# Substitutions in a minibinder against a bacterial response regulatory domain-containing protein

The target is a bacterial response regulatory domain-containing protein.

Target sequence: MSTESPLKDKMILAVDDEPDVLETLAELLDMCQVITKTRYEDAVVYLNNNSPDLAILDIMGVNGFDLLELCVAKKIDAVMLTAHAFSVESLKKSLDLGASAYLPKEKMADIVSFLEDVVTLEHQENWQRLFKRLGGFLNATFGGDWNKDLIEIGPFIVPE

Starting binder sequence: SFSEAETRLLEIAAQILQEPGGAERALRAFLRFLREEYEEHRRHHHHDDEEEILRDLARSLRIFQQLLYINTGENVEIEDDGRFRLFPRRRR

In silico complex, binder last:
Amino acid sequence: MSTESPLKDKMILAVDDEPDVLETLAELLDMCQVITKTRYEDAVVYLNNNSPDLAILDIMGVNGFDLLELCVAKKIDAVMLTAHAFSVESLKKSLDLGASAYLPKEKMADIVSFLEDVVTLEHQENWQRLFKRLGGFLNATFGGDWNKDLIEIGPFIVPE
Amino acid sequence: SFSEAETRLLEIAAQILQEPGGAERALRAFLRFLREEYEEHRRHHHHDDEEEILRDLARSLRIFQQLLYINTGENVEIEDDGRFRLFPRRRR
Repeated sequence: MSTESPLKDKMILAVDDEPDVLETLAELLDMCQVITKTRYEDAVVYLNNNSPDLAILDIMGVNGFDLLELCVAKKIDAVMLTAHAFSVESLKKSLDLGASAYLPKEKMADIVSFLEDVVTLEHQENWQRLFKRLGGFLNATFGGDWNKDLIEIGPFIVPE
Repeated sequence: SFSEAETRLLEIAAQILQEPGGAERALRAFLRFLREEYEEHRRHHHHDDEEEILRDLARSLRIFQQLLYINTGENVEIEDDGRFRLFPRRRR
């Protein structure tokens, strides 16, 4: 288990004004060093004196967007913690400000695999490759029923 | 503006994602948005700003991927040939 997880021994700052959420996060992330803070001011002091590998930031109750901006300025990956059905505006704002992802609180039991996806997927993104792929999509929209031809459904296991 | 069009798309997509089979319909709406914004950009710029618009569209893709995942557990990837692949959530 520990040799297979990219999270092993990571230092994670978790900021949430609900201590039960922080306790649950620390229990689930037992392969990590989890530093918990319940107050915005304490999190700011920590970030000014330390460099965690990741931050998990509640949006409400701890000025989560202000903490996000601080993390981004310090080049610390930040995942926003959200209630299910959170507004599109807050999702967009979080990602526009540089959050690495959202984590729905109702999915906290899956936090390990969630963060593993965040760490491995985001660090492997190549902007030049993404631009080429988007350019391919845009070029393919000429002259036809592009909606029908450009979307595939399900796992791509068999050549099509 | 781009930001207003993006917000309108994401709100429509969020509504579509509440319905069975909504992931494909939401993705189709998103692809239409990508095309329309790219064409709008081309009308207002003479050339050489393509990296800027592609960066904006790539950011929009990231936002849509998160919206899709949050609402349905499904993922979407764009292929080397420009096709989008929609994956159901893996349930172990």

All structures and binding effects described here come from prediction rather than experiment.

## Helix 3 and its neighbours

Each mutant is compared with the template, the best design so far. The first combines L57F, I70N and R89D. Binder L57 grazes target L134 and L138, I70 rests against target Y102 and P104, and R89 forms a salt bridge with target D110. The combination is predicted to be harmful and is not kept. The binder shifts: F57 meets L134, but N70 retains only P104, and D89 has no steady partner. Lost hydrophobic contact and a reversed charge may both contribute.

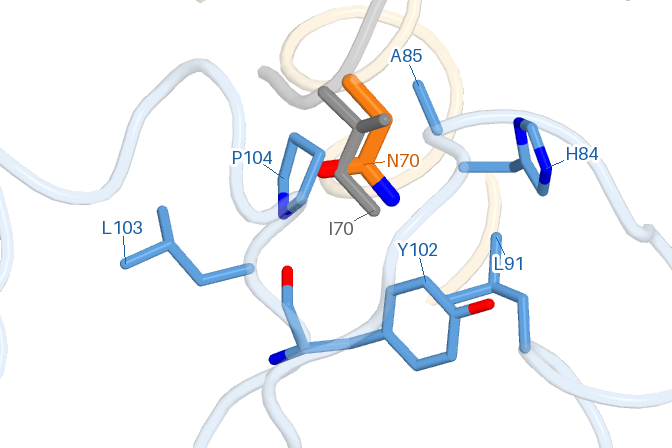
I70N near target Y102, L103 and P104, with the old side chain gray, the new one orange and target residues blue. Here and below, any dashes link polar atoms that lie close in one sampled model; the text follows the consensus of the predictions, so the two can differ.

I63V shortens a binder side chain that lies against target L91, K92 and L95. This substitution is predicted to be harmless, though it offers no gain, so the template stays. Valine reaches the same residues, suggesting that the site can spare one carbon.

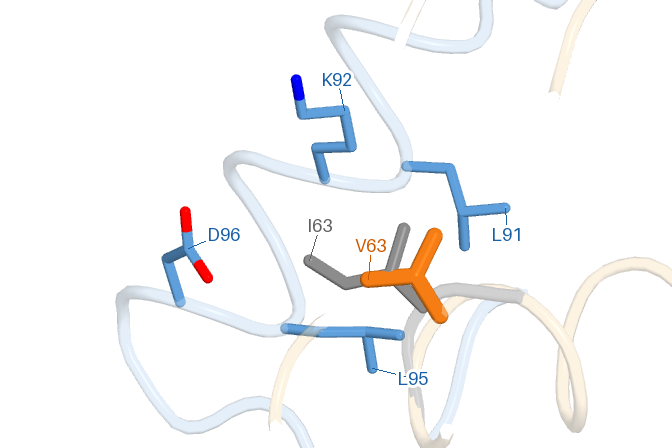
I63V beside target L91, K92, L95 and D96.

I70R places a charge where the binder's isoleucine meets target Y102 and P104. It is predicted to be very harmful, and no reliable binding arrangement emerges. A long, charged side chain probably fits poorly against these rings.

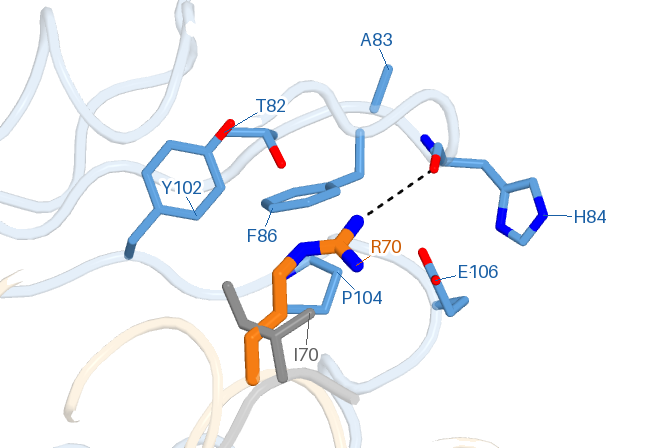
I70R among target H84, F86, Y102 and P104.

The next mutant carries L34Y, Q66K and L86M. Binder L34 contacts target F137, while Q66 lies against target L95 and A101 and hydrogen-bonds to the backbone of Y102. Binder L86 touches target I153 and pairs through its backbone with E152 and G154. Together the substitutions are predicted to be severely harmful, leaving the binder's placement uncertain. Lysine may be a poor stand-in for glutamine's neutral amide, or tyrosine may crowd F137, but the effects cannot be separated.

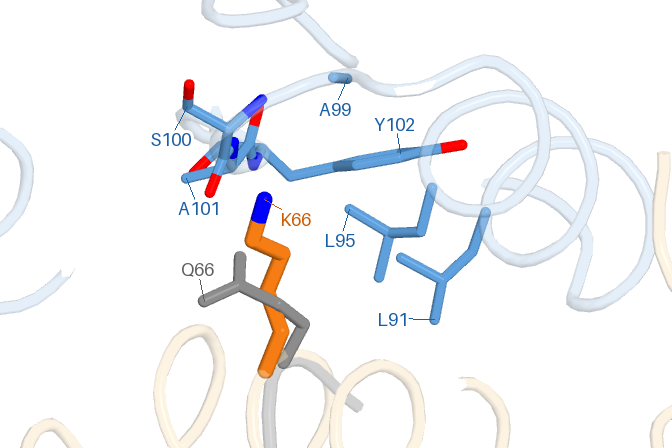
Q66K, overlaid on the template's pose, near target L95, A101 and Y102.

## Helix 2 and strand 2

E24H alters a binder residue that only brushes target I153. The prediction is neutral, and the template is unchanged. Histidine makes no lasting contact, consistent with a position that contributes little.

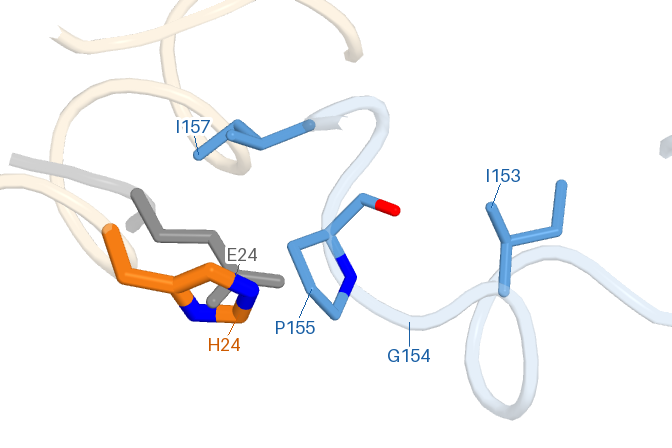
E24H near target I153, G154 and P155.

E6I, R35A and F84Y come next. Binder E6 forms a salt bridge with target K92, and R35 lies across target T141 and W146. Binder F84 contacts target F137 and pairs its backbone with L150 and E152. The set is predicted to be highly harmful, with no dependable model of the complex. It removes a charge pair, truncates a long side chain and adds a hydroxyl beside a hydrophobic surface, any of which could matter.

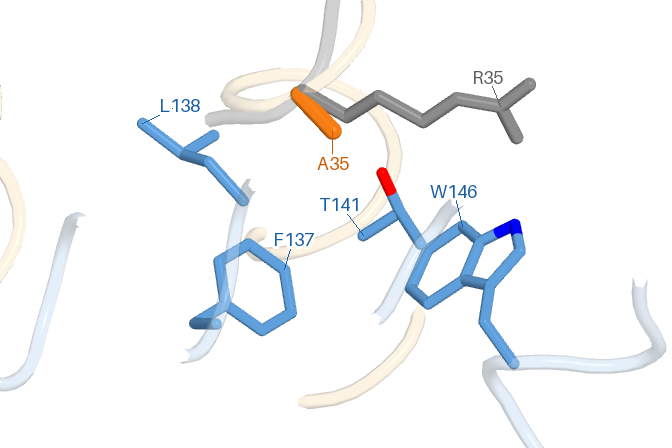
R35A, overlaid on the template's pose, near target F137, T141 and W146.

R35H changes only the binder arginine that covers target T141 and W146. It is predicted to be harmless but no improvement, and is not adopted. Histidine keeps both neighbours and hydrogen-bonds to T141, so arginine itself seems dispensable if its replacement reaches the same surface.

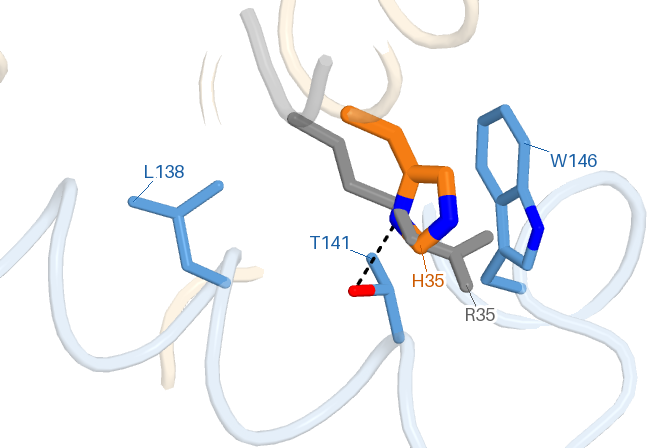
R35H beside target L138, T141 and W146.

Another mutant joins L31F, R35L and R83W. Binder L31 sits among target F137, W146 and I151, R35 adjoins target T141 and W146, and R83 lies along target L150 and E152. The predicted effect is strongly harmful, and the binder finds no convincing position. The new aromatic rings may be too bulky, although no single substitution can be blamed.

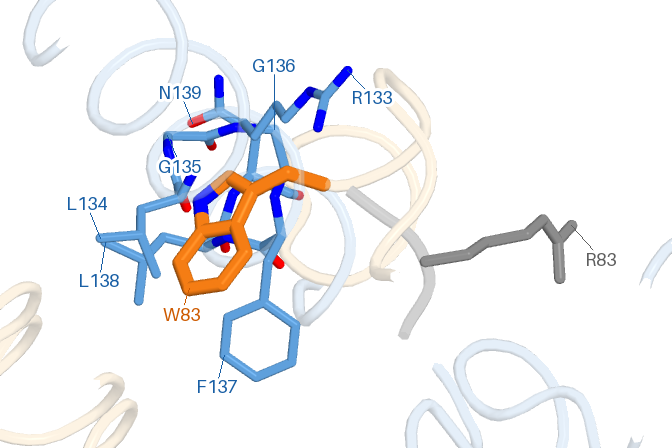
R83W, overlaid on the template's pose, with target R133, L134, F137 and L138.

L31M, on its own, replaces the binder leucine among target F137, W146 and I151. This is predicted to be helpful, and the mutant becomes the template. Methionine preserves those contacts and also reaches target L150. Its longer, unbranched chain probably adapts better to this hydrophobic pocket.

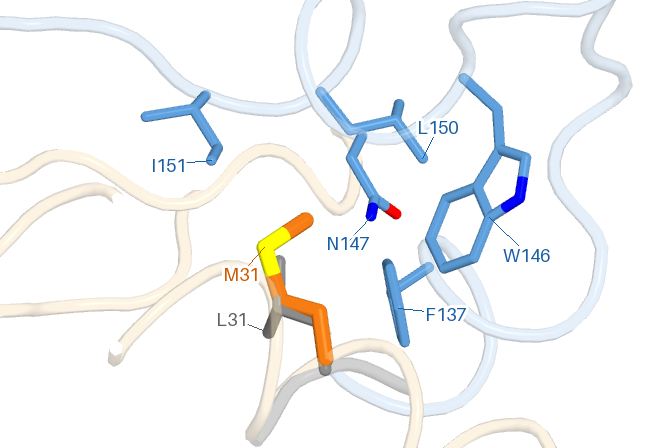
L31M among target F137, W146, L150 and I151.

## Helix 3 and the strands

S3E, L57F and A58S are made together. Binder S3 hydrogen-bonds to target K92, L57 skims target L134 and L138, and A58 nestles against target W127 and L130. The mutant is predicted to be harmful and is dropped. F57 contacts both leucines more fully, but E3 loses the hydrogen bonds and S58 makes only glancing contacts. Those losses may outweigh the added contact, or the phenylalanine, also present in the first mutant, may itself be unfavorable.

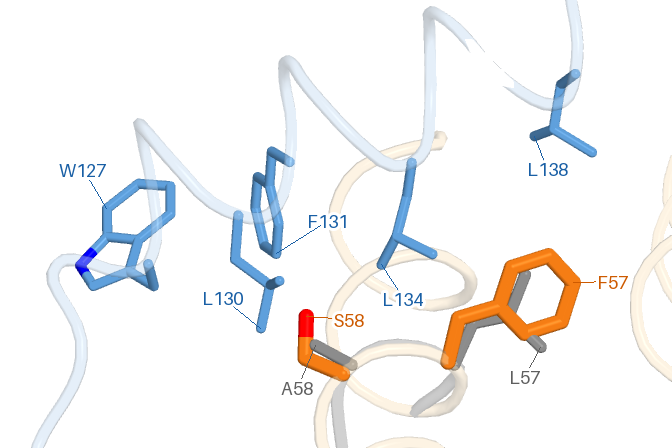
A58S and L57F near target W127, L130, F131, L134 and L138.

I63A trims the binder residue facing target L91, K92 and L95 to a methyl group. A very harmful effect is predicted. Alanine scarcely reaches L91 and L95. Since valine is tolerated, the site appears to need a minimum of hydrophobic bulk.

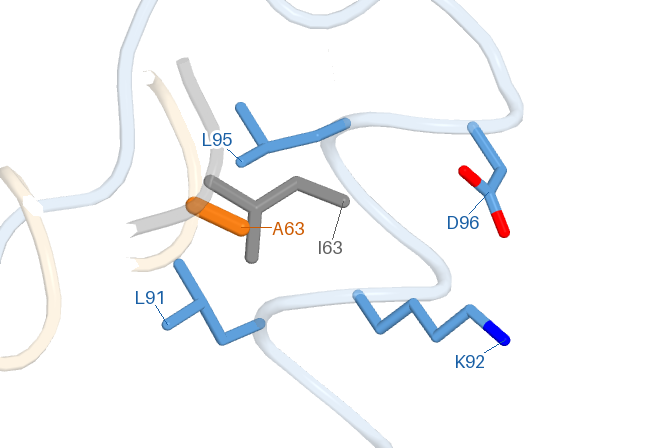
I63A facing target L91, K92, L95 and D96.

F84Y now appears alone, at the binder residue that contacts target F137 and pairs with the backbone of L150 and E152. It is predicted to be harmful. Tyrosine still meets F137, but the binder shifts, that backbone pairing disappears, and binder M31 loses target W146 and L150. Making room for the hydroxyl probably displaces the strand and the neighbouring helix.

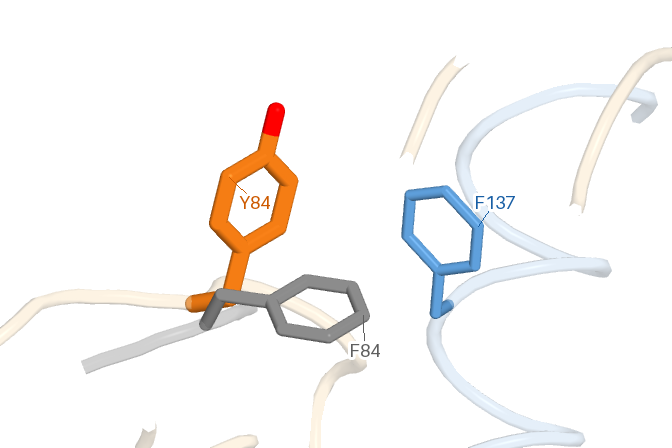
F84Y beside target F137, with the template overlaid on the mutant's pose.

The following mutant contains I63W, F84K and R90W. Binder I63 covers target L91, K92 and L95, F84 holds the strand against target F137, L150 and E152, and R90 lightly touches target I157 and V158. These changes are predicted to be severely harmful, yielding no trustworthy bound structure. An oversized ring at 63 and a charge at 84 are both plausible causes.

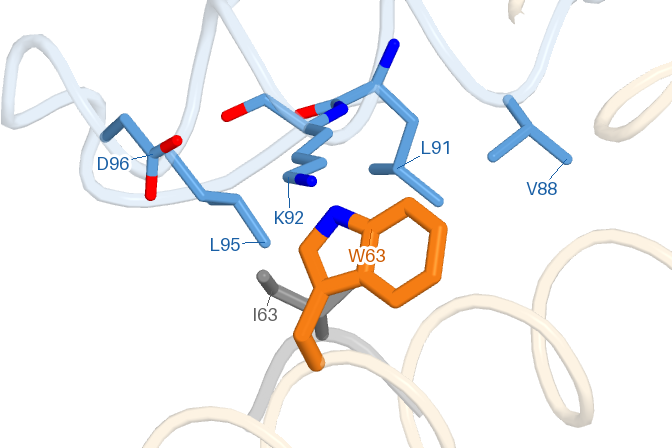
I63W, overlaid on the template's pose, near target L91, K92 and L95.

I63L is then combined with Y69R and E79R. Binder I63 contacts target L91, K92 and L95, Y69 lies against target F114, and E79 just reaches target R133. The combination is predicted to be helpful, and all three substitutions enter the template. L63 and R69 keep their predecessors' partners, while R79 forms a salt bridge with target E152. That charge pair is an attractive explanation, but its contribution is not isolated.

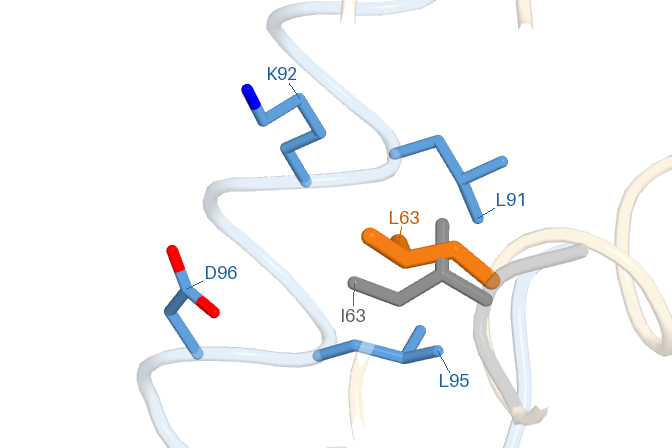
I63L beside target L91, K92, L95 and D96.

## Helix 1 and the polar edges

L10F, R32E and R59E make up the next mutant. Binder L10 lies against target V88 and K92, R32 rests on target W146, and R59 is in marginal contact with target D96. The result is predicted to be very harmful. F10 retains only V88, the new glutamates make little contact, and binder S3 and T7 lose their hydrogen bonds to K92. The larger ring may push helix 1 away, though the charge reversals could also be responsible.

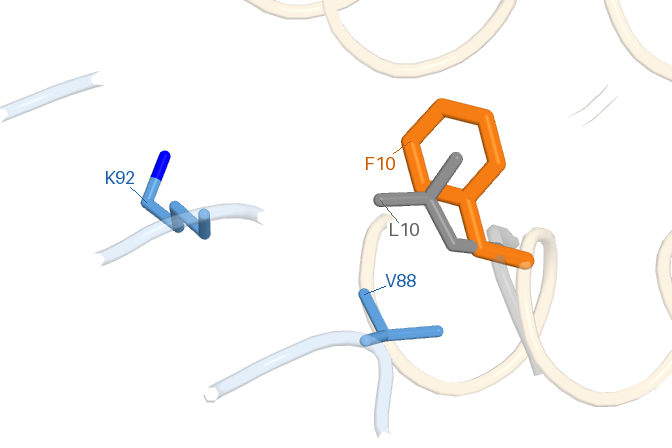
L10F beside target V88 and K92.

E6F, E24K and R79Y alter three charged binder residues. E6 forms a salt bridge with target K92, E24 grazes target I151 and I153, and R79 pairs with target E152. This mutant is predicted to be strongly harmful. F6 and K24 find no stable partners, and Y79 only brushes target R133. Both salt bridges vanish, along with further helix 1 contacts to K92, which probably matters more than the change at peripheral position 24.

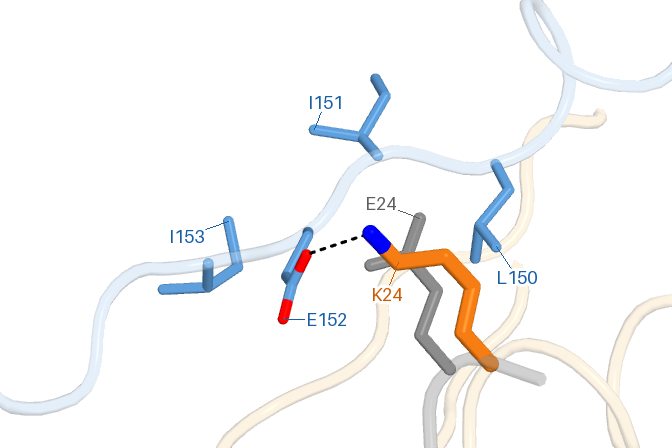
E24K near target L150, I151, E152 and I153.

I70D, D80Q and F87W are introduced together. Binder I70 contacts target Y102 and P104, D80 forms salt bridges with target R129 and R133, and F87 lies against target L121 and F156. The prediction is again highly harmful, with no credible docked arrangement. A charge at 70 recalls I70R, but the lost salt bridges and larger ring may add to the effect.

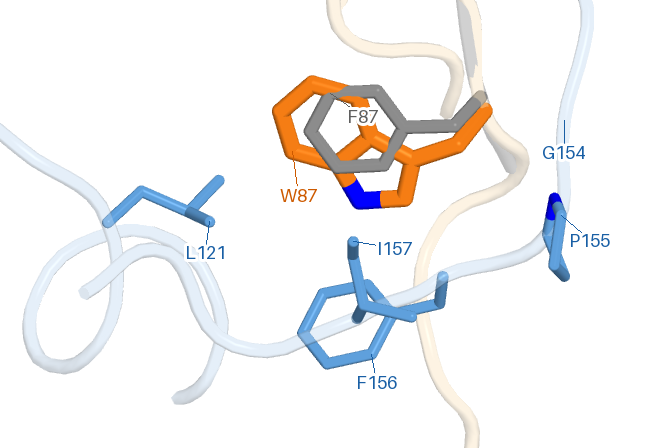
F87W, overlaid on the template's pose, near target L121, P155 and F156.

## The assembled interface

The best design carries L31M, I63L, Y69R and E79R. It is predicted to bind better than the starting design, and its interface is modelled with confidence.

Final binder sequence: SFSEAETRLLEIAAQILQEPGGAERALRAFMRFLREEYEEHRRHHHHDDEEEILRDLARSLRLFQQLLRINTGENVEIRDDGRFRLFPRRRR

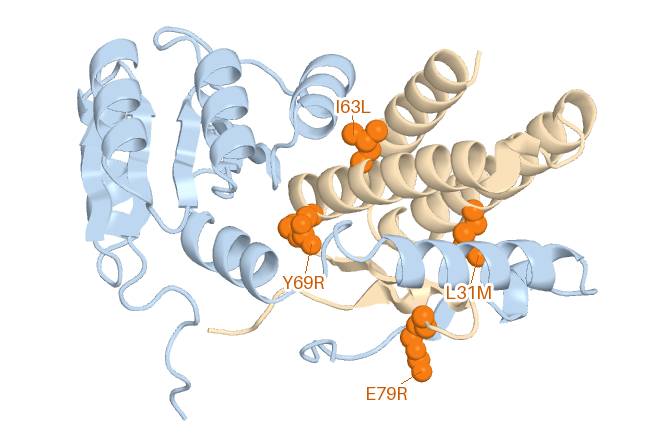
The final complex, with the target pale blue, the binder pale orange and side chains that differ from the start as orange spheres.

The predictions favor closely fitted hydrophobic side chains at the main contacts. Binder position 31 prefers methionine to leucine in the pocket of target F137, W146, L150 and I151. Position 63 needs a medium aliphatic residue against target L91, K92 and L95: isoleucine and valine perform alike, leucine appears in the best design, and alanine seems too small. Position 70 favors isoleucine against target Y102 and P104. Position 84 favors phenylalanine over tyrosine beside target F137, with the backbone of binder 84 and 86 paired to target L150, E152 and G154.

Polar contacts surround these sites, although their support comes from combined substitutions. Binder S3, E6 and T7 engage target K92, Q66 bonds to the backbone of target Y102, R79 pairs with target E152, D80 with target R129 and R133, and R89 with target D110. Positions 24 and 35 tolerate histidine without gain. The predictions favor keeping the charge pairs and strand pairing intact, while avoiding charge at 70, a hydroxyl at 84, truncation to alanine at 63 and, more tentatively, larger aromatic rings where the existing side chain already fits.